The target was peptide-N4-(N-acetyl-beta-glucosaminyl)asparagine amidase A from sordariomyceta, or possibly one domain of it.

Target sequence: MPHRLPDPASLVAGVSSSPAFSLKMGSSPVMSDVSQALEIARESPAGASDPTVSKILDQAIASIWNKIQAQPDDYVMTRDEFSVFNYFQHRFNGDKTAVAARARYWNSTKA

Starting antibody Fv, with VH and VL each numbered sequentially: VH: QVQLVQSGAEVKKPGSSVKVSCKASGYTGSLHSLHWVRQAPGQGLEWIGWIIPLLGKIEYNEKFKGKATITADESTNTAYMELSSLRSEDTAVYYCARRDPKPEDIYWGQGTLVTVSS VL: DIQMTQSPSTLSASVGDRVTITCRSSQSLKDIDDYNNLEWYQQKPGKAPKLLIYKANNLQSGVPARFSGSGSGTEFTLTISSLQPDDFATYYCFQDYHDTSTFGQGTKVEVK

The two are predicted to dock like this:
Amino acid sequence: MPHRLPDPASLVAGVSSSPAFSLKMGSSPVMSDVSQALEIARESPAGASDPTVSKILDQAIASIWNKIQAQPDDYVMTRDEFSVFNYFQHRFNGDKTAVAARARYWNSTKA
Amino acid sequence: QVQLVQSGAEVKKPGSSVKVSCKASGYTGSLHSLHWVRQAPGQGLEWIGWIIPLLGKIEYNEKFKGKATITADESTNTAYMELSSLRSEDTAVYYCARRDPKPEDIYWGQGTLVTVSS
Amino acid sequence: DIQMTQSPSTLSASVGDRVTITCRSSQSLKDIDDYNNLEWYQQKPGKAPKLLIYKANNLQSGVPARFSGSGSGTEFTLTISSLQPDDFATYYCFQDYHDTSTFGQGTKVEVK
């Protein structure tokens, strides 16, 4: 169990509430929750396939993708956003908008 | 566990269209891809396309562009594949398959036989 | 689209034989994390395909240990160390790494 989430329900248990709750809100998850979910997902296949972790990361990538598509020539991801984007990079292989967004991130880090 | 149930077998005339459904039981709001695959009698598996409903991303095998249309209705956890201008060579079993972000997990529908004959 | 070529197309074998099937991809399947995104499926008549191997060399849960996968980049191998009666089937390699996905044409393993 991840010791970074010490309440009686781990991040997994604490966010195992109804998916409708998270989806109905339509908002992006807070980045601290996203970073914790990403850490859990990277540690093991069981963590990666946990429904709660998966849902947090799905909502994060959908929010990031919406931001990119709203400004397809200009949007520069933050470092935290890029970490989520990179975790899902295989979903974006060959997508020209995604390739350009990735390039803009790397160019921004050189400055 | 996710289970995929497809619509029943169909017999169609050449020139018509068919729409096959694939309904997931359980929660499917995760970032999954949903593939459509066909297999003509005595032939191999042929990938048609995929959709990632959460992102609104769709990709097709070049062979099926303009022939197949893949859609999803997230409110009913149902994906659809429509084939237009049916010909006898479109006779096949059509499968849907759901892939979770963890690529080692894939769930297959039971298959839908589409028969195109006069 | 990525081409996936299997060999042989048909293989006659007896129970106990070591079986080797190869798959070649027209483009590399190696990702940025050095995983090789190649899968192997088994299919029996009238049934949906069953995943055997993912990421080139990882055995799917519930699949017998006589199945193994190897290879990297563009060339991959499925090995059945000692063929059993249940293993007579058609085998497919599959890639879902690039923007489109591709099955190999299949290898039918049949009784000698």

Every structure and binding outcome described here was computed, not measured.

## Variant 1: VH Ser30Met, Ser33Glu and Pro101Ile

All three original residues made only faint contact: VH Ser30 with the target's Asp58, Ser33 with its Arg91, and Pro101 with its Phe88, His90 and Arg91. The variant came out far ahead of the starting design in the prediction and became the template.

In a shifted pose, VH Met30 lay against the target's Ala48, Ser54, Leu57, Asp58, Tyr87 and Phe88. VH Glu33 formed a salt bridge with target Arg91, while VH Ile101 met both that arginine and Phe88. Covering a largely nonpolar patch and pairing a charge could both have helped, but the mutations came together and none can be credited alone.

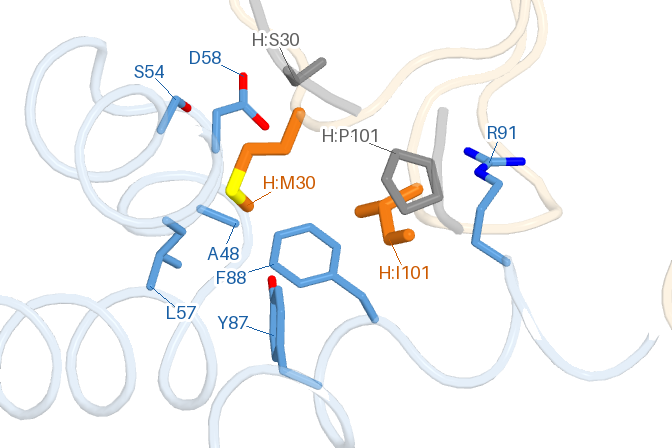
VH Ser30Met and Pro101Ile near target Ala48, Leu57, Tyr87, Phe88 and Arg91, with old side chains gray (overlaid on the new pose), new ones orange and target residues blue. Here and below, any dashes link polar atoms that lie close in one sampled model; a bond that most other predictions lack is treated as absent in the text.

## Variant 2: VH Leu31Trp

VH Leu31, in CDR-H1, rested against the target's Ile61, Phe88, Arg91 and Phe92, and its backbone hydrogen-bonded to Asp58 and Arg91. With tryptophan there, the design fell far behind the template in the prediction. No reliable binding pose emerged. The indole ring was probably too large for a space that leucine already filled.

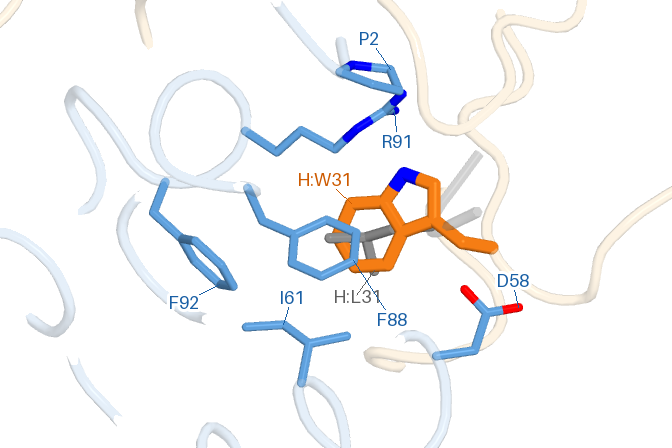
VH Leu31Trp with target Asp58, Ile61, Phe88, Arg91 and Phe92.

## Variant 3: VH Leu55Asn

In CDR-H2, VH Leu55 sat against the target's Ala62, Trp65 and Phe92. The asparagine variant came out far behind in the prediction and could not be placed on the target with confidence. Asparagine is close to leucine in size, so polarity was the likelier problem: an amide gives up its bonds to water for little return on a hydrophobic surface.

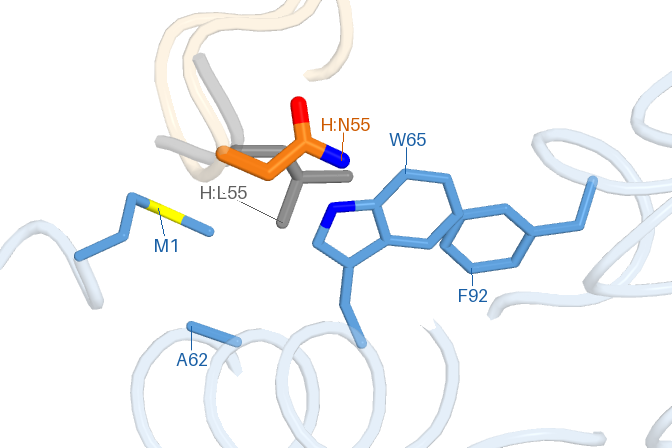
VH Leu55Asn, overlaid on the earlier pose, with target Ala62, Trp65 and Phe92.

## Variant 4: VL Asp99Leu

VL Asp99, in CDR-L3, only grazed Gly94 in a target loop. Leucine put the design ahead in the prediction and was carried into the template.

VL Leu99 settled against that glycine, VL Tyr97 gained a backbone hydrogen bond to target Asn93, and VH Ile101 reached target His90, although VH Glu33 lost its salt bridge. A nonpolar side chain plausibly covered the exposed glycine better, and removing a negative charge near the target's Asp95 may also have helped.

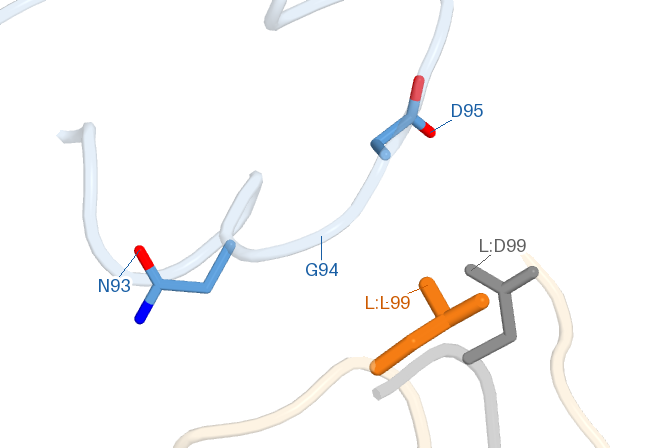
VL Asp99Leu with target Asn93, Gly94 and Asp95.

## Variant 5: VH His32Tyr

VH His32 made only marginal contact with the target's Arg91. In the prediction, the tyrosine variant finished far behind the template. Tyrosine engaged the arginine no better, and VH Met30 lost the target's Ala48, Ser54 and Leu57, even as the VH Glu33 salt bridge returned. The larger ring may have disturbed the seating of CDR-H1.

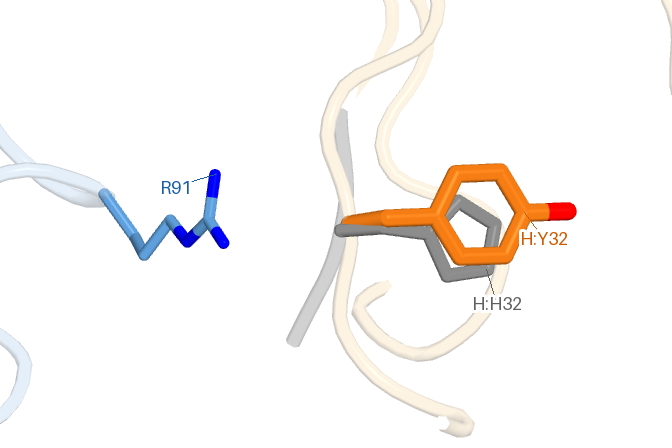
VH His32Tyr with target Arg91.

## Variant 6: VH Tyr27His, Leu31Tyr and Ile52Tyr

In this template, VH Tyr27 touched the target's Ser49 and Pro51 and hydrogen-bonded to Ser54 and the Ser49 backbone. VH Leu31 lay among target Ile61, Phe88 and Arg91, and VH Ile52 leaned on Arg91. Together the mutations came out far behind in the prediction.

The pose moved, leaving VH His27 without a stable contact and VH Tyr31 merely brushing target Asp58. VH Tyr52 still met target Arg91, but the like-charged VH Arg99 now lay close to it, and VH Met30 lost part of its patch. An oversized ring at VH 31 would fit the tryptophan result, though the blame cannot be apportioned.

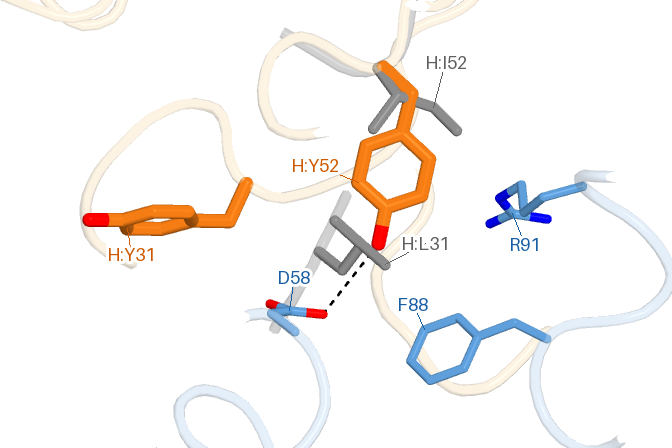
VH Leu31Tyr and Ile52Tyr, with the old binder overlaid, near target Asp58, Phe88 and Arg91.

## Variant 7: VL Asn37Tyr

VL Asn37, in CDR-L1, had no lasting contact with the target. The variant came out about level in the prediction, and the template was kept. The new ring reached target His90, and VL Asp31 and Asp96 gained hydrogen bonds. However, VH Ile101 lost target His90 and VL Tyr97 lost target Asn93, so gains and losses apparently cancelled.

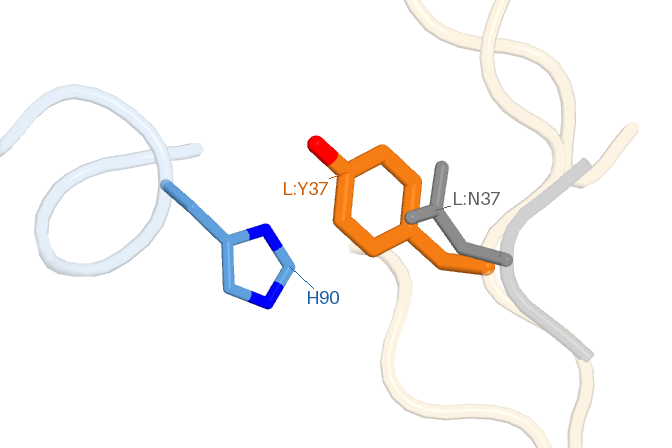
VL Asn37Tyr with target His90.

## Variant 8: VH Leu31Phe

This mutation put a plain aromatic ring in place of the leucine held by the target's Ile61, Phe88 and Arg91. The prediction placed it far behind the template.

Phenylalanine kept those neighbors and the backbone bond to target Asp58, but lost the bond to Arg91. The pose shifted, and VH Met30 came away from target Ala48, Ser54 and Leu57. With all three aromatic residues tried here faring badly, the site seemed to select for shape as well as hydrophobicity.

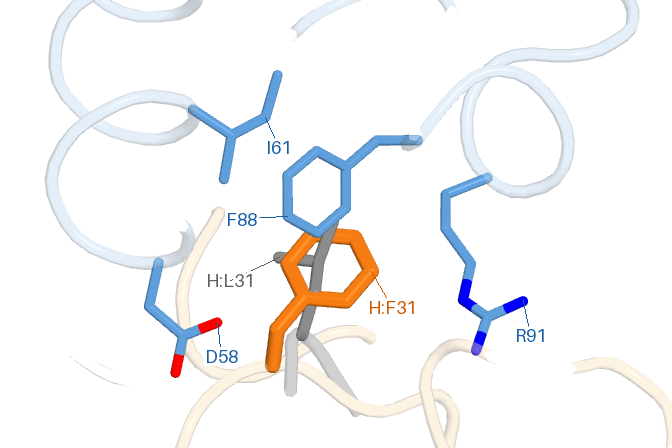
VH Leu31Phe with target Asp58, Ile61, Phe88 and Arg91.

## Variant 9: VH Lys102Pro

VH Lys102, in CDR-H3, skimmed the target's Pro45 and Ser49. The proline variant came out ahead in the prediction and became the template.

VH Pro102 fitted against target Ala48. VH Ile101 exchanged target His90 for Tyr87, while VH Asp100 gave up a backbone hydrogen bond to target Arg91. A compact nonpolar ring probably suited the alanine better than a long charged chain did, and it may also have stiffened the loop.

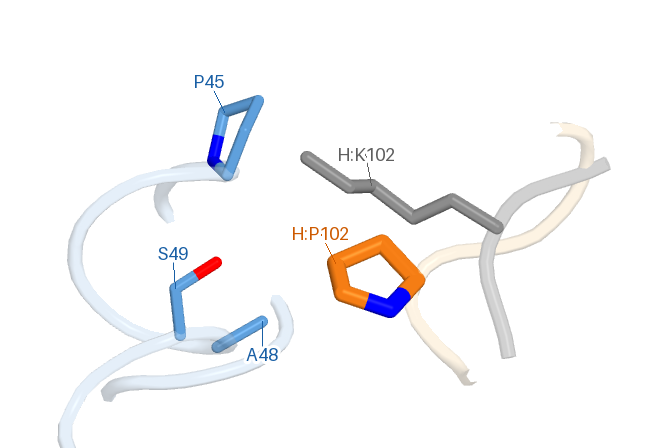
VH Lys102Pro with target Pro45, Ala48 and Ser49.

## Variant 10: VH Tyr27Arg

In the new template, VH Tyr27 retained only a glancing contact with the target's Ser49. Arginine left the design neither clearly ahead nor behind in the prediction and was not adopted. The pose shifted, but arginine touched the serine just as lightly, suggesting that the aromatic ring now contributed little.

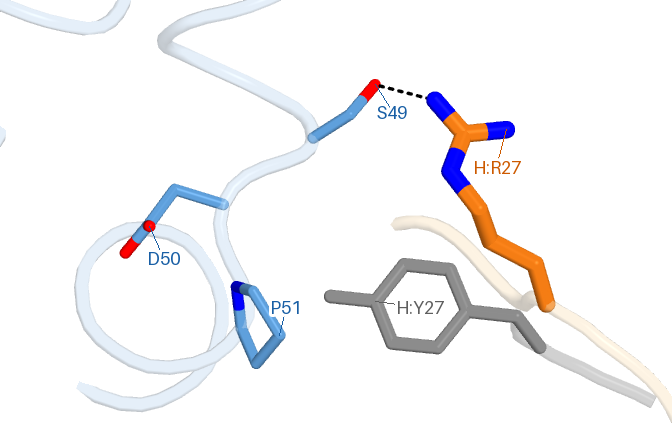
VH Tyr27Arg with target Ser49, Asp50 and Pro51.

## Variant 11: VH Arg99Phe

VH Arg99, at the start of CDR-H3, hydrogen-bonded through its backbone to the target's Arg91. Replacing it with phenylalanine sent the design far behind in the prediction.

The new residue held no steady contact, the pose changed, and VH Met30 lost target Ala48, Leu57 and Tyr87. Phenylalanine has the same backbone groups, so the arginine side chain may have mattered indirectly, by supporting the loop's shape.

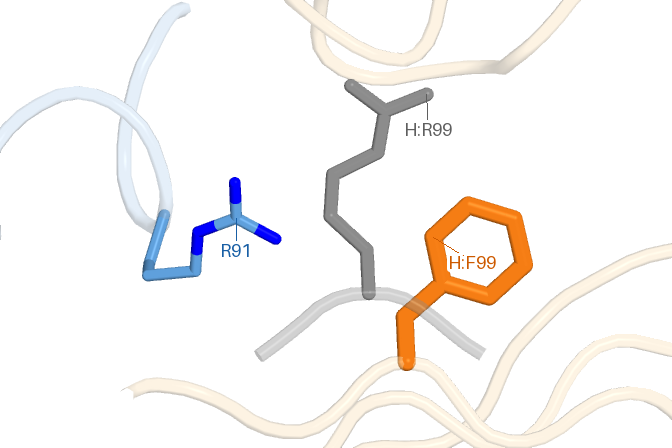
VH Arg99Phe with target Arg91.

## Variant 12: VH Arg99Pro

Proline was next substituted for the same arginine, whose backbone bonded to target Arg91. This variant came out far behind in the prediction. The bond disappeared, the pose moved, and VH Met30 left target Ala48, Ser54 and Leu57. Proline restricts the backbone, but the similar result with phenylalanine pointed to loss of the arginine as the shared cause.

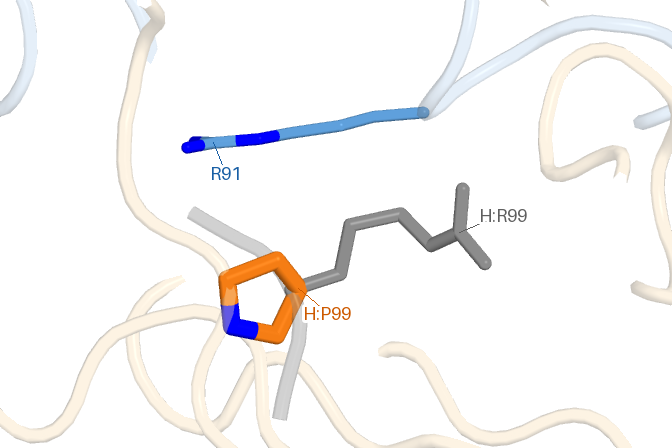
VH Arg99Pro with target Arg91.

## Variant 13: VH Met30Ile

VH Met30 spanned the target's Ala48, Ser54, Leu57, Tyr87 and Phe88. With isoleucine, the design trailed far behind the template in the prediction.

In an altered pose, VH Ile30 touched only target Asp58, and VH Leu31 lost target Ile61 and Arg91. Isoleucine is hydrophobic too, but it is shorter and branches next to the backbone. Methionine's reach and flexibility were probably what let it occupy this patch.

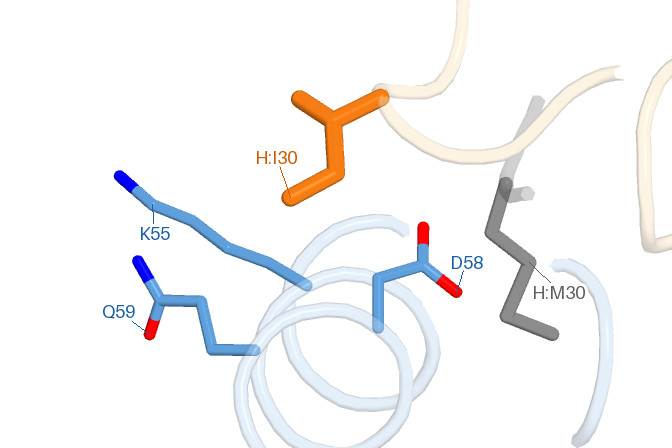
VH Met30Ile, with the old binder overlaid, near target Lys55, Asp58 and Gln59.

## Variant 14: VH Leu54Val with VL Asp96Pro and His98Tyr

VH Leu54 lay against the target's Asp58 and Ala62, while VL Asp96 and His98 lightly brushed target His90 and Asn93, respectively. The combination ended far behind in the prediction.

VH Val54 kept target Asp58 but lost Ala62. VL Pro96 had no stable contact, and VL Tyr98 remained marginal. The shorter valine or a proline-distorted CDR-L3 could have been responsible, but neither was tested alone.

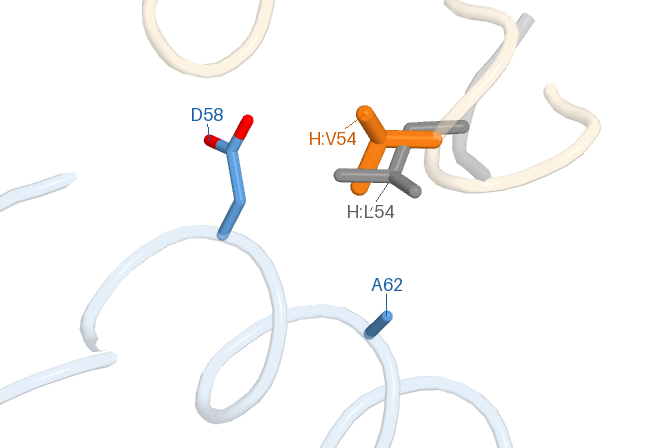
VH Leu54Val with target Asp58 and Ala62.

## Variant 15: VH Tyr27His with VL Asp33Glu and Asp96Ala

Each original residue was peripheral, with VH Tyr27 just reaching target Ser49, VL Asp33 target Gln89, and VL Asp96 target His90. This variant came out behind in the prediction.

VL Glu33 formed a salt bridge with target Arg42, VL Ala96 stayed marginal, and VH His27 had no steady partner. The pose shifted, and VH Met30 lost target Ala48, Ser54 and Leu57. The added polar contacts apparently did not repay that loss, which could not be traced to one mutation.

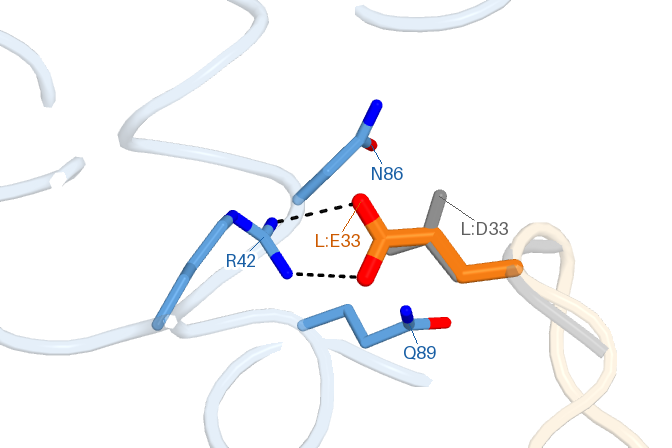
VL Asp33Glu, with the old binder overlaid, near target Arg42, Asn86 and Gln89.

## Variant 16: VH Tyr27Asp

Aspartate replaced the tyrosine that grazed the target's Ser49. The prediction put the design behind the template. VH Asp27 found no lasting contact, and VH Met30 again slipped from target Ala48, Ser54 and Leu57. Since arginine had been tolerated, the negative charge may have been unwelcome near the target's Asp50, although no direct repulsion was seen.

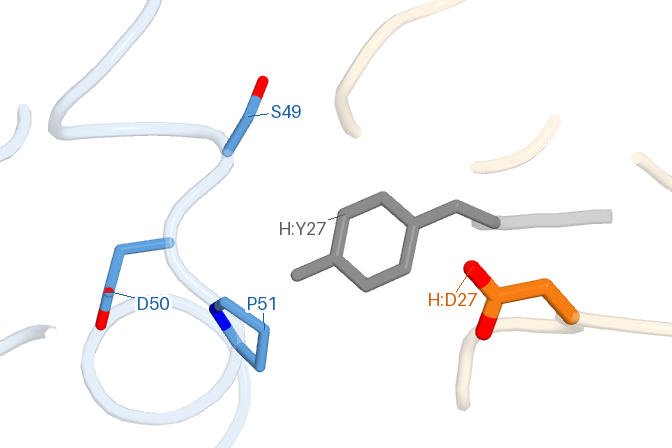
VH Tyr27Asp with target Ser49, Asp50 and Pro51.

## Variant 17: VH Tyr27Met

Methionine was also tried in place of VH Tyr27 and its slight contact with target Ser49. It came out roughly even with the template in the prediction and was not kept. Methionine made no steady contact, which again suggested that this position supplied little direct binding in the model.

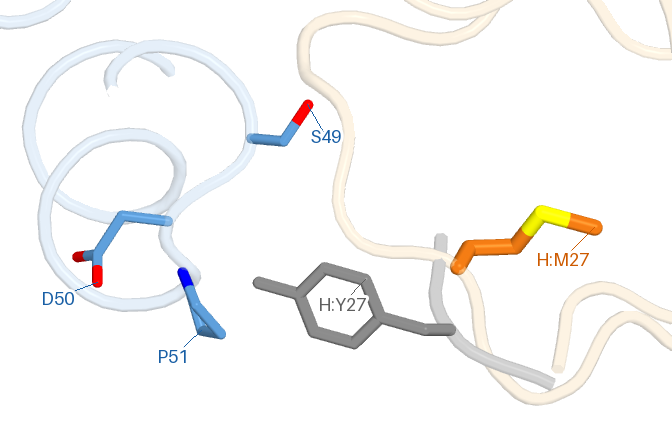
VH Tyr27Met with target Ser49, Asp50 and Pro51.

## The final design

The best design was variant 9, carrying VH Ser30Met, Ser33Glu, Pro101Ile and Lys102Pro together with VL Asp99Leu. It came out far ahead of the starting design in the prediction, with a confidently modelled interface.

Final sequence: VH: QVQLVQSGAEVKKPGSSVKVSCKASGYTGMLHELHWVRQAPGQGLEWIGWIIPLLGKIEYNEKFKGKATITADESTNTAYMELSSLRSEDTAVYYCARRDIPPEDIYWGQGTLVTVSS VL: DIQMTQSPSTLSASVGDRVTITCRSSQSLKDIDDYNNLEWYQQKPGKAPKLLIYKANNLQSGVPARFSGSGSGTEFTLTISSLQPDDFATYYCFQDYHLTSTFGQGTKVEVK

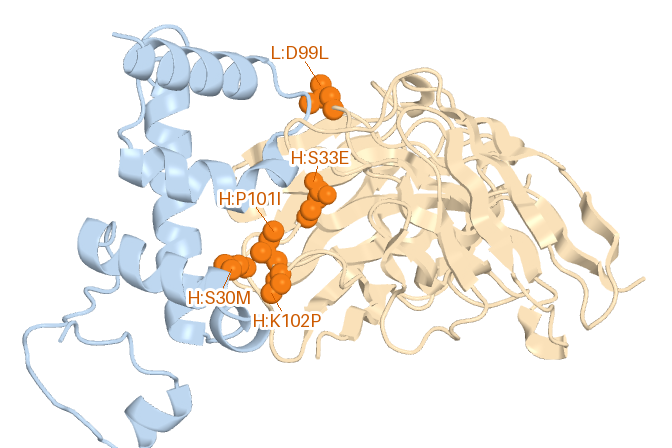
The final complex, with the target pale blue, the binder pale orange and side chains that differ from the start as orange spheres.

## What the target wants from a binder

The predictions favored nonpolar side chains of the proper shape against the target's helices. These were a long, flexible methionine at VH 30 for target Ala48, Leu57, Tyr87 and Phe88, a leucine at VH 31 for target Ile61, Phe88 and Arg91, and a leucine at VH 55 for target Ala62, Trp65 and Phe92. Proline at VH 102 suited target Ala48, and leucine at VL 99 suited the loop at target Gly94 and Asp95.

Target Arg91 was a hub, surrounded by VH Leu31, Glu33, Ile52 and Ile101 and bonded to the backbones of VH Leu31 and Arg99. VH Leu54 covered target Asp58 and Ala62, VH Lys57 paired with target Asp95, and VL Tyr97 met target Asn93, though none of these three was varied alone.

The predictions disfavored aromatic residues at VH 31, isoleucine at VH 30, tyrosine at VH 32, asparagine at VH 55, aspartate at VH 27 and both replacements for VH Arg99. Extra salt bridges were a poor guide, since the one from VH Glu33 reappeared in many variants that fell behind. The better sign of predicted binding was that VH Met30 stayed seated in its patch.